# Mutations in a minibinder against a Paenibacillus endospore appendage protein

The target was the endospore appendages core domain-containing protein from Paenibacillus.

Target sequence: MSCSSSTSNCCQQPIVSVCLAQQDYHLAGSAAVSASTLFGPNPAPVAASGLVSNTSTNSAAITFTFRRGATIVATLAAVASGQTRSFVVPGFTSISATATLGSAVAELCMTEFFRTAV

Starting minibinder: SDEEEEAFILALAKRDAKWAKEDGLSPENLEAVKNFARAMIRLVKDKLEKKFYEKFLEELEKQ

Modelled complex:
């Protein structure tokens, strides 16, 4: 699955979208709870929209957690195998994926919104 | 405040559970989602994250 850029910028304050390449993440197990960083940590908060997918071939579920620093600002909890979830999150510095014991595979595709220096 | 953060976290849990219900999951996948939540309740140390999964599971089990 690939991201598409938006073309709806119209005002004196342009917002430029940037699509990050889709990446597959293998959440190969620690003994109890495994978390992988999918994005960041970024030193400044970003806004983005996009999709996360659980592309596991087993029944593992994956939670995607958006944080600003240490504070949770959004979640996509326990996304089931074969499911995709969309998101729009206005300010975060990192995205992590969490699975319990077993292998899980996640995909992230997102478009960041930031202002260009003019 | 701690109370505002808790309210926010519980609202996220309710929304995520609603979305999971709307996915039309197979019985196997729905049980896997519930088991994920049960495992997180047992294993996570963070109090707010634990409350998140408790609320998430509670909402999932409503019919």

All structures and binding outcomes here were predicted by computation, not measured.

1. The mutant N29→Q/F36→H was predicted to bind far better than the starting design. Both positions lay in binder helix 2. F36 had rested against target A61, T63, A78, T98, A99 and T100. Histidine kept the alanine contacts and added hydrogen bonds to T63, T100 and the A61 backbone, so a polar ring plausibly suited this mixture of methyl and hydroxyl groups. Q29 retained the hydrogen bond to the target S81 backbone but lost the packing on A80. Elsewhere, binder E49 gained a salt bridge with target R67. Neither mutation could be credited alone, and both were carried forward into the parent sequence, the best design so far.

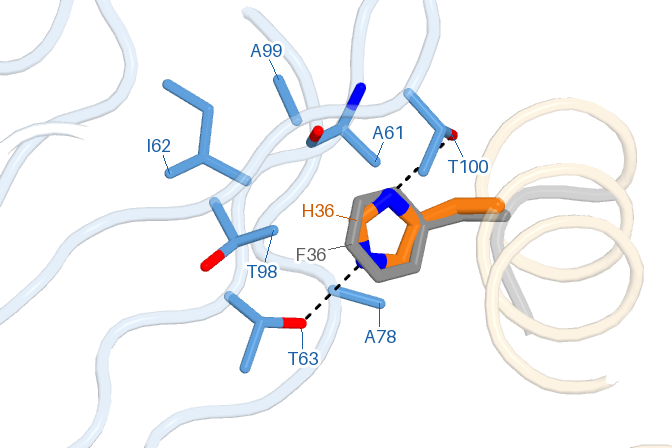
F36→H beside target A61, T63, A78 and T100, with the old side chain in gray, the new one in orange and target residues in blue. Dashes in these pictures mark polar contacts in a single prediction; the text counts only contacts that most of the models share.

2. With W19→R in helix 1, computed binding went up. Tryptophan had leaned on target L76, whereas arginine donated hydrogen bonds to the backbone of the target loop at A77 and A78. These bonds apparently outweighed the cost of lying against the like-charged target R85, along with the loss of contacts between binder L25 and target Q83 and between binder V33 and target A80. This mutant became the parent sequence.

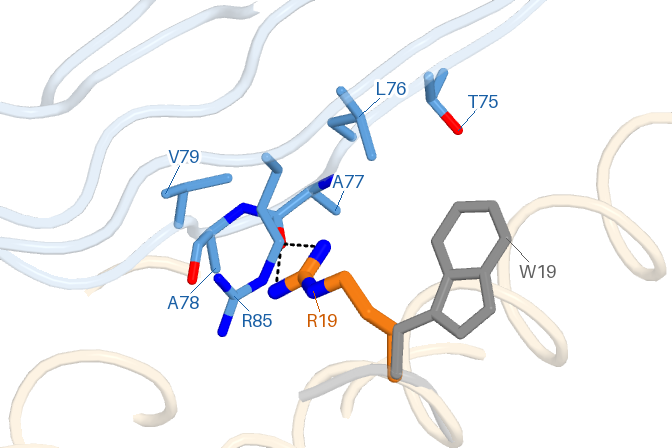
W19→R near target L76, A77, A78 and R85.

3. L12→I/H36→L was predicted to be severely damaging, and the parent sequence was kept. In helix 1, L12 had packed against target A74, while H36 had bonded to target T63 and T100. The mutant could not be placed reliably on the target, so its contacts were unknown. Leucine cannot make histidine's side-chain hydrogen bonds, and isoleucine branches closer to the backbone than leucine; either could have contributed.

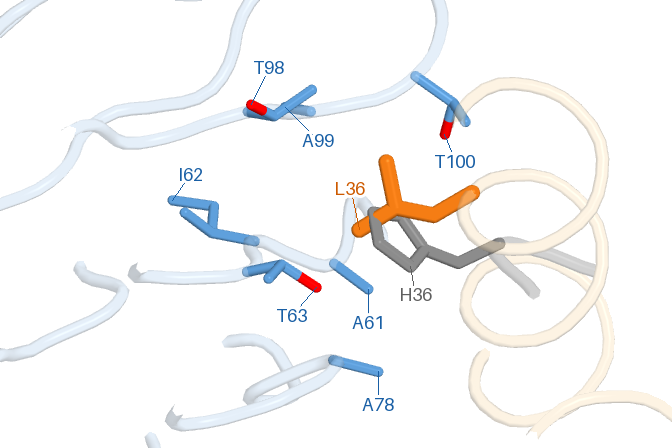
H36→L among target A61, T63, A99 and T100.

4. The pair F8→M/H36→E greatly underperformed the parent sequence in silico and was dropped. No dependable complex emerged. Methionine replaced the helix 1 ring that had covered target V73 with a flexible chain. Glutamate brought a negative charge to the target's alanine and threonine patch, where shedding water may have been costly.

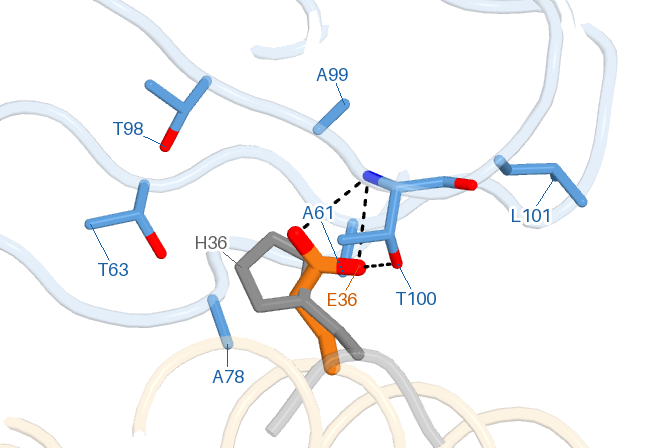
H36→E with target A61, T63, T98 and T100.

5. Computed binding fell sharply with D16→N/R19→A, and neither mutation was retained. In helix 1, D16 had hydrogen-bonded to target T75 and the A77 backbone, next to the backbone bonds made by R19. Asparagine removed the charge of one anchor, and alanine removed the reach of the other. The mutant's position was uncertain, but weakening two neighbouring polar anchors was a plausible cause.

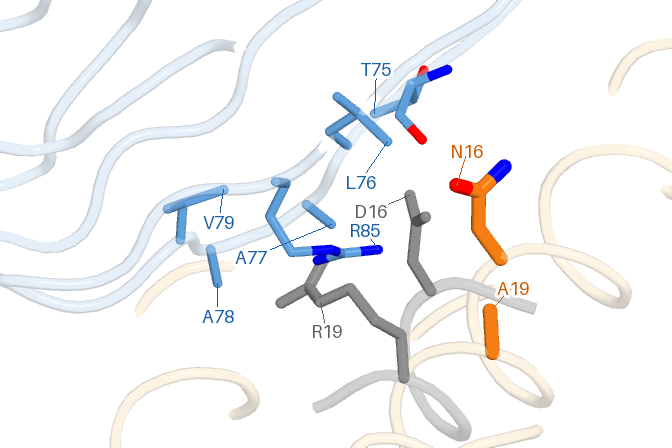
D16→N/R19→A along target T75, L76, A77 and A78.

6. F8→Y/L12→V was predicted to weaken binding greatly, leaving the parent sequence in place. Y8 only grazed target V73, where phenylalanine had packed, and V12 brushed target T75 instead of resting on A74. Binder D16 also lost its hydrogen bond to T75 and its packing against T75 and L76. The nonpolar side chains of helix 1 therefore seemed to help seat the polar anchor further along it.

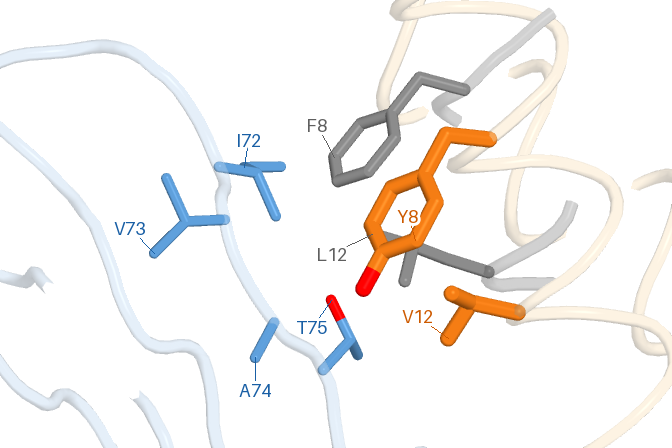
F8→Y/L12→V opposite target I72, V73, A74 and T75.

7. The mutant F8→R/H36→F was predicted to bind far worse and was set aside. The binder shifted on the target: R8 found no stable partner, and F36 lay against target P90 and G91, away from the patch histidine had occupied. Binder R19, L43 and E49 lost their contacts with target R85, A32 and R67, respectively. A charged residue may have been a poor match for nonpolar target V73, although this pair alone could not establish that.

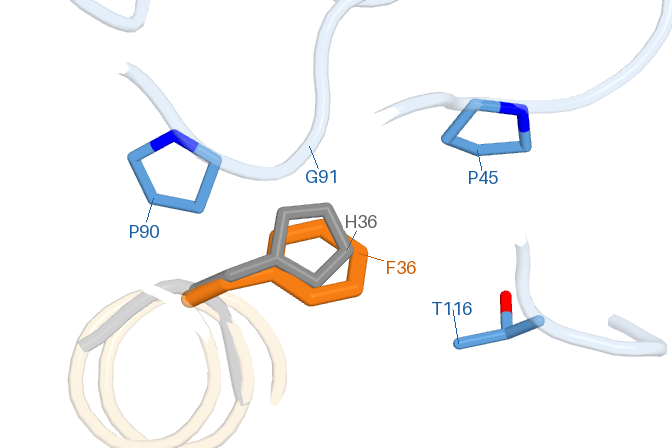
H36→F near target P45, P90, G91 and T116, with the parent binder superimposed on the mutant's pose.

8. For D23→Q/H36→N, computed binding went down steeply, and the parent sequence stood. D23 in helix 1 had formed a salt bridge with target R85, which neutral glutamine could not reproduce. Asparagine offered hydrogen bonding at position 36 but lacked the reach and flat surface of histidine. Without a trustworthy model of the complex, both explanations remained inferences.

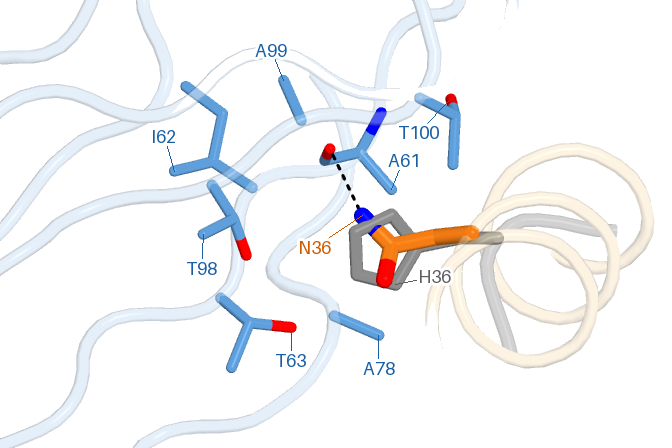
H36→N beside target A61, T63, A78 and T100.

9. A39→N in helix 2 was predicted to be tolerated, with binding about unchanged. Alanine had touched target T100; asparagine kept that contact and added a hydrogen bond, while binder H36 picked up packing against target I62. The new bond may only have repaid the cost of taking an amide out of water. The parent sequence kept alanine.

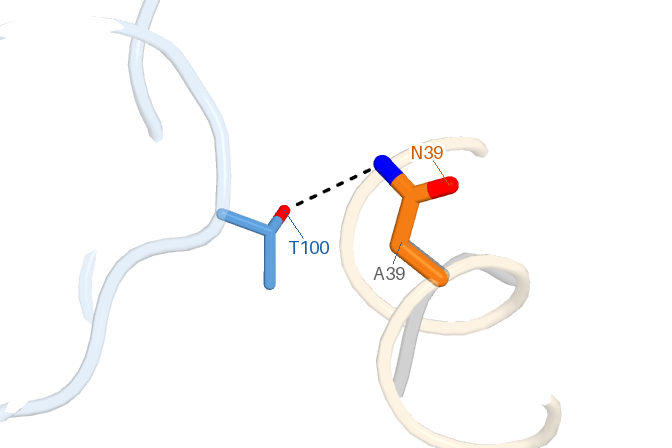
A39→N next to target T100.

10. The single mutation D23→F was predicted to be highly damaging and was not adopted. It exchanged the carboxylate paired with target R85 for a bulky, uncharged ring, and no binding arrangement was well supported. The salt bridge may have been especially useful because it offset the positive charge that binder R19 placed near R85, though the ring's size could also have interfered.

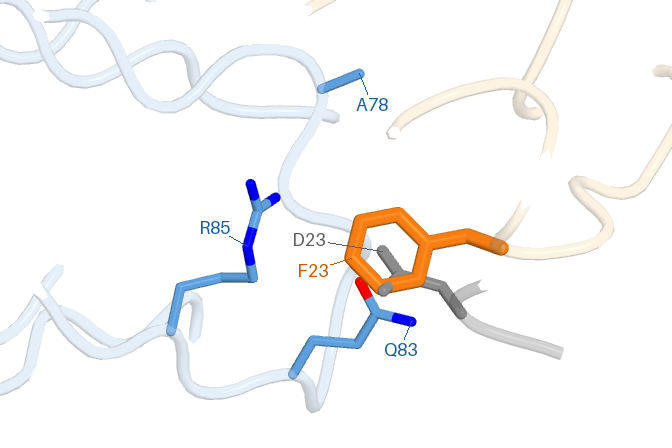
D23→F near target A78, Q83 and R85.

11. D16→Q underperformed in silico by a wide margin, so aspartate stayed. The short acidic side chain had fitted against target T75, L76 and A77 while hydrogen-bonding to T75 and the A77 backbone. Glutamine is also polar, but longer and neutral. The mutant had no reliable placement, and the result suggested that polarity was insufficient without the appropriate length or charge.

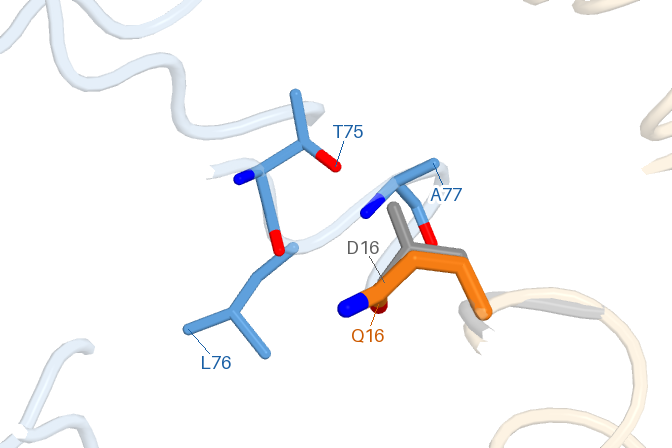
D16→Q beside target T75, L76 and A77, with the mutant overlaid on the parent's pose.

12. Binder V33→L was predicted to weaken binding drastically and was discarded. Valine in helix 2 had sat against A78 in a target loop. Leucine preserved the nonpolar character but extended further, perhaps too far for such a close approach. The modelled complex was too uncertain to confirm any crowding.

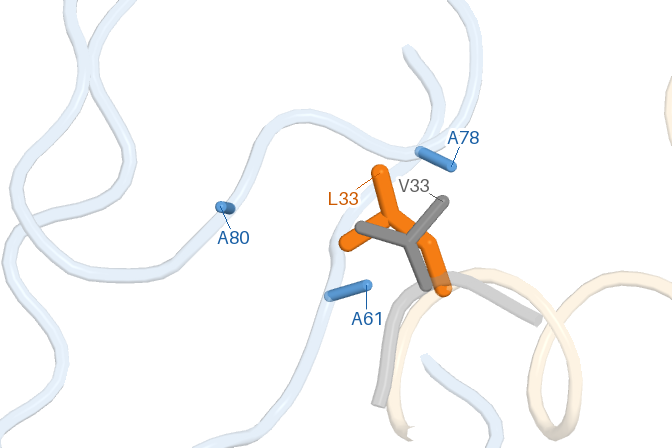
Binder V33→L facing target A61, A78 and A80.

13. With binder A32→M/M40→Y, computed binding dropped far below that of the parent sequence, which was retained. In helix 2, the alanine had met target S59, and M40 had spread across target V33, T98 and T100. Both replacements added bulk, and tyrosine also gave up methionine's flexibility. Either might have held the helix off the target, but no credible pose was available to tell.

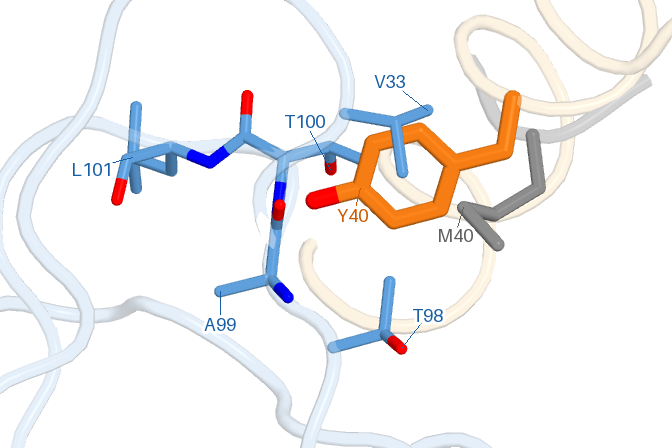
M40→Y near target V33, T98 and T100, with the mutant overlaid on the parent's pose.

14. L12→V/F56→Y was predicted to bind much worse and was not carried forward. L12 had reached target A74, and F56 in helix 3 had covered target A77 and A78. The new contacts could not be assigned. Valine may have been too short, as mutant 6 also suggested, and the tyrosine hydroxyl may have fitted poorly against the two alanines.

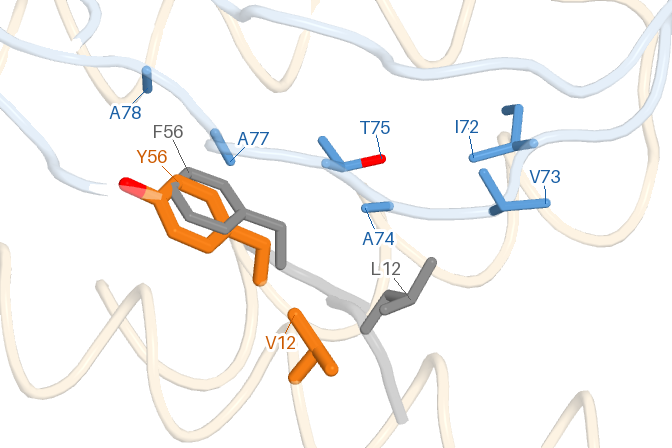
L12→V/F56→Y with target A74, T75, A77 and A78.

15. The combination D16→L/Y53→E was predicted to be strongly damaging, and the parent sequence was unchanged. Leucine could not accept the hydrogen bonds that D16 had received from target T75 and A77. In helix 3, Y53 had bonded to target T63, a distance that the shorter glutamate might not span. The docking was ambiguous, and the two effects could not be separated.

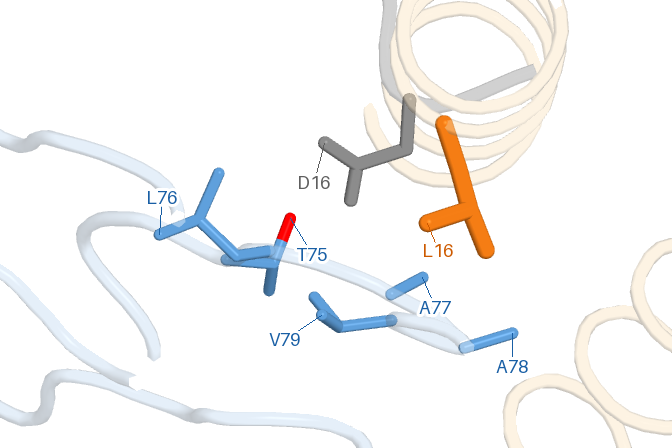
D16→L along target T75, L76, A77 and A78, with the mutant superimposed on the parent's pose.

16. H36→K sent computed binding far down and was rejected. Lysine can donate hydrogen bonds, but its flexible, charged chain differs greatly from the compact ring that had lain against target A61, A78 and A99 and bonded to T63 and T100. No convincing complex was obtained. Because this mutation stood alone, it suggested that the patch disfavoured a charge, needed a ring, or both.

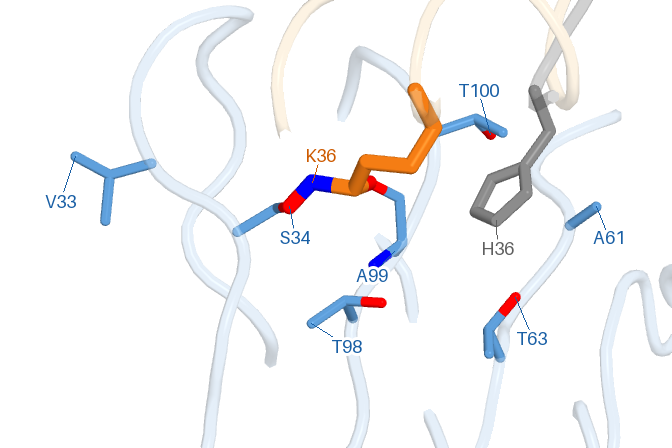
H36→K among target A61, T63, T98 and T100.

17. The reversion H36→F performed about as well as the parent sequence in silico, and histidine was kept. Phenylalanine gave up the hydrogen bonds but packed broadly over target A61, T63, A78, T98, A99 and T100. Binder M40 lost its contact with target V33, and binder E49 its salt bridge with target R67. A flat ring thus appeared to matter more than those interactions. The result pointed to F8→R as the likely liability in mutant 7. It also cautioned against crediting histidine for mutant 1, although position 19 had changed since then.

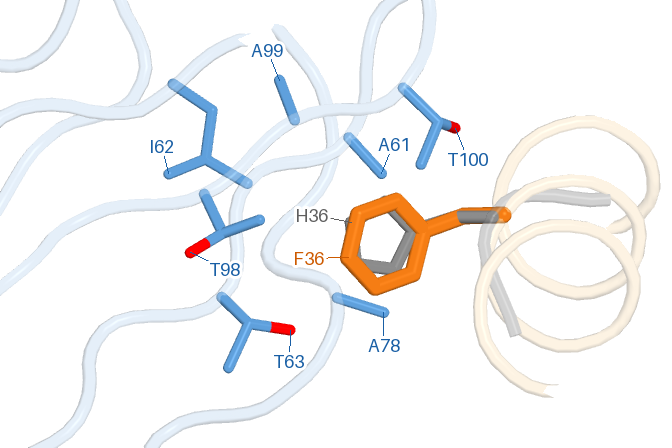
H36→F with target A61, T63, A78, T98, A99 and T100.

18. On its own, D16→L was predicted to bind far worse, and it was not kept. Leucine branches much as aspartate does, but offered neither charge nor hydrogen bonding to target T75 and the A77 backbone. Its contacts could not be modelled with confidence. This mutation was enough to produce a loss like that of mutant 15, leaving the effect of Y53→E unresolved.

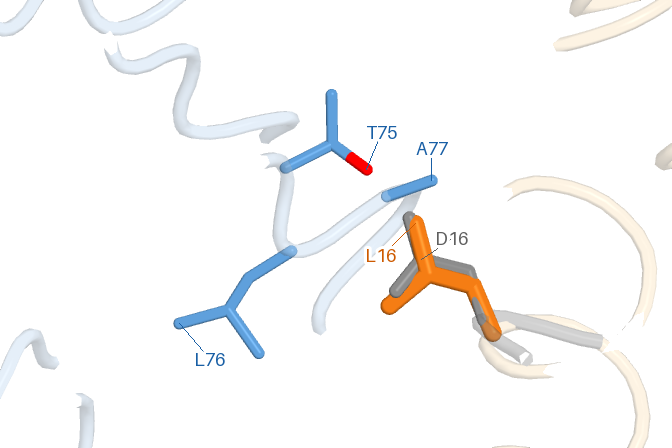
D16→L beside target T75, L76 and A77, with the mutant placed in the parent's pose.

19. Q29→S/H36→M underperformed heavily in silico and did not replace the parent sequence. Q29 had been only in glancing contact with target A80, S81 and Q83 in the parent, and serine would reach less far. Methionine supplied nonpolar surface at position 36 but no ring. The binder's placement was unresolved; the loss fitted a preference for a ring, though serine could have shared the responsibility.

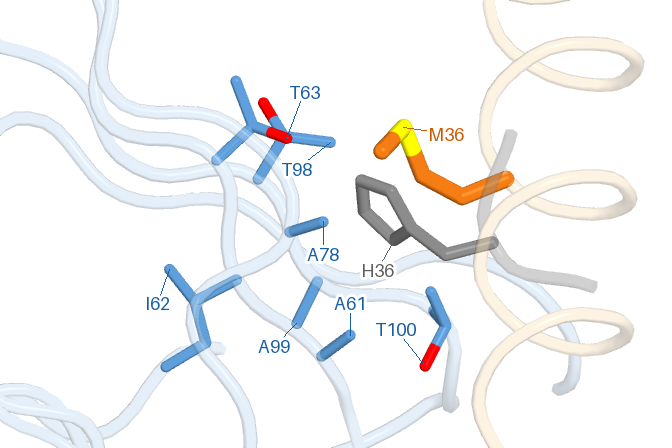
H36→M near target A61, T63, A99 and T100.

The best design overall was mutant 2, which carried W19→R/N29→Q/F36→H and was predicted to bind far better than the start, with a confidently modelled interface.

Final sequence: SDEEEEAFILALAKRDAKRAKEDGLSPEQLEAVKNHARAMIRLVKDKLEKKFYEKFLEELEKQ

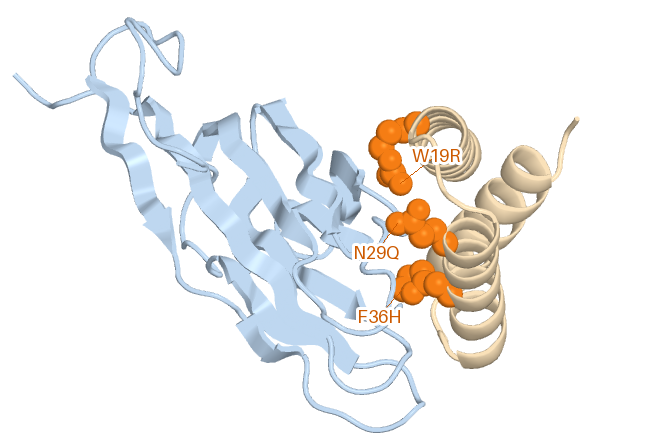
The whole final complex, with the target in pale blue, the binder in pale orange and the side chains that differ from the start as orange spheres.

The predictions favoured a binder whose first helix followed the target strand and loop from I72 to A78. Nonpolar F8, I9 and L12 covered target V73, I72 and A74. Beyond them, the preferred polar anchors were a short acid at position 16 for target T75 and the A77 backbone, arginine at 19 for the A77 and A78 backbone, and an acid at 23 for target R85.

In helix 2, the predictions favoured a flat ring at position 36, either histidine or phenylalanine, against the target's alanine and threonine patch, and valine over leucine at 33. Position 39 accepted alanine or asparagine. Glutamine at 29, alanine at 32, methionine at 40 and the helix 3 aromatics Y53 and F56 belonged to the best design, but like F8 and L12 they were changed only in pairs, so their individual importance was less certain. The changes to avoid, on the computed evidence, were removing either helix 1 aspartate anchor, placing a charged or ringless side chain at 36, adding bulk where helix 2 approached the target closely, and probably disturbing the nonpolar fit at 8 and 12.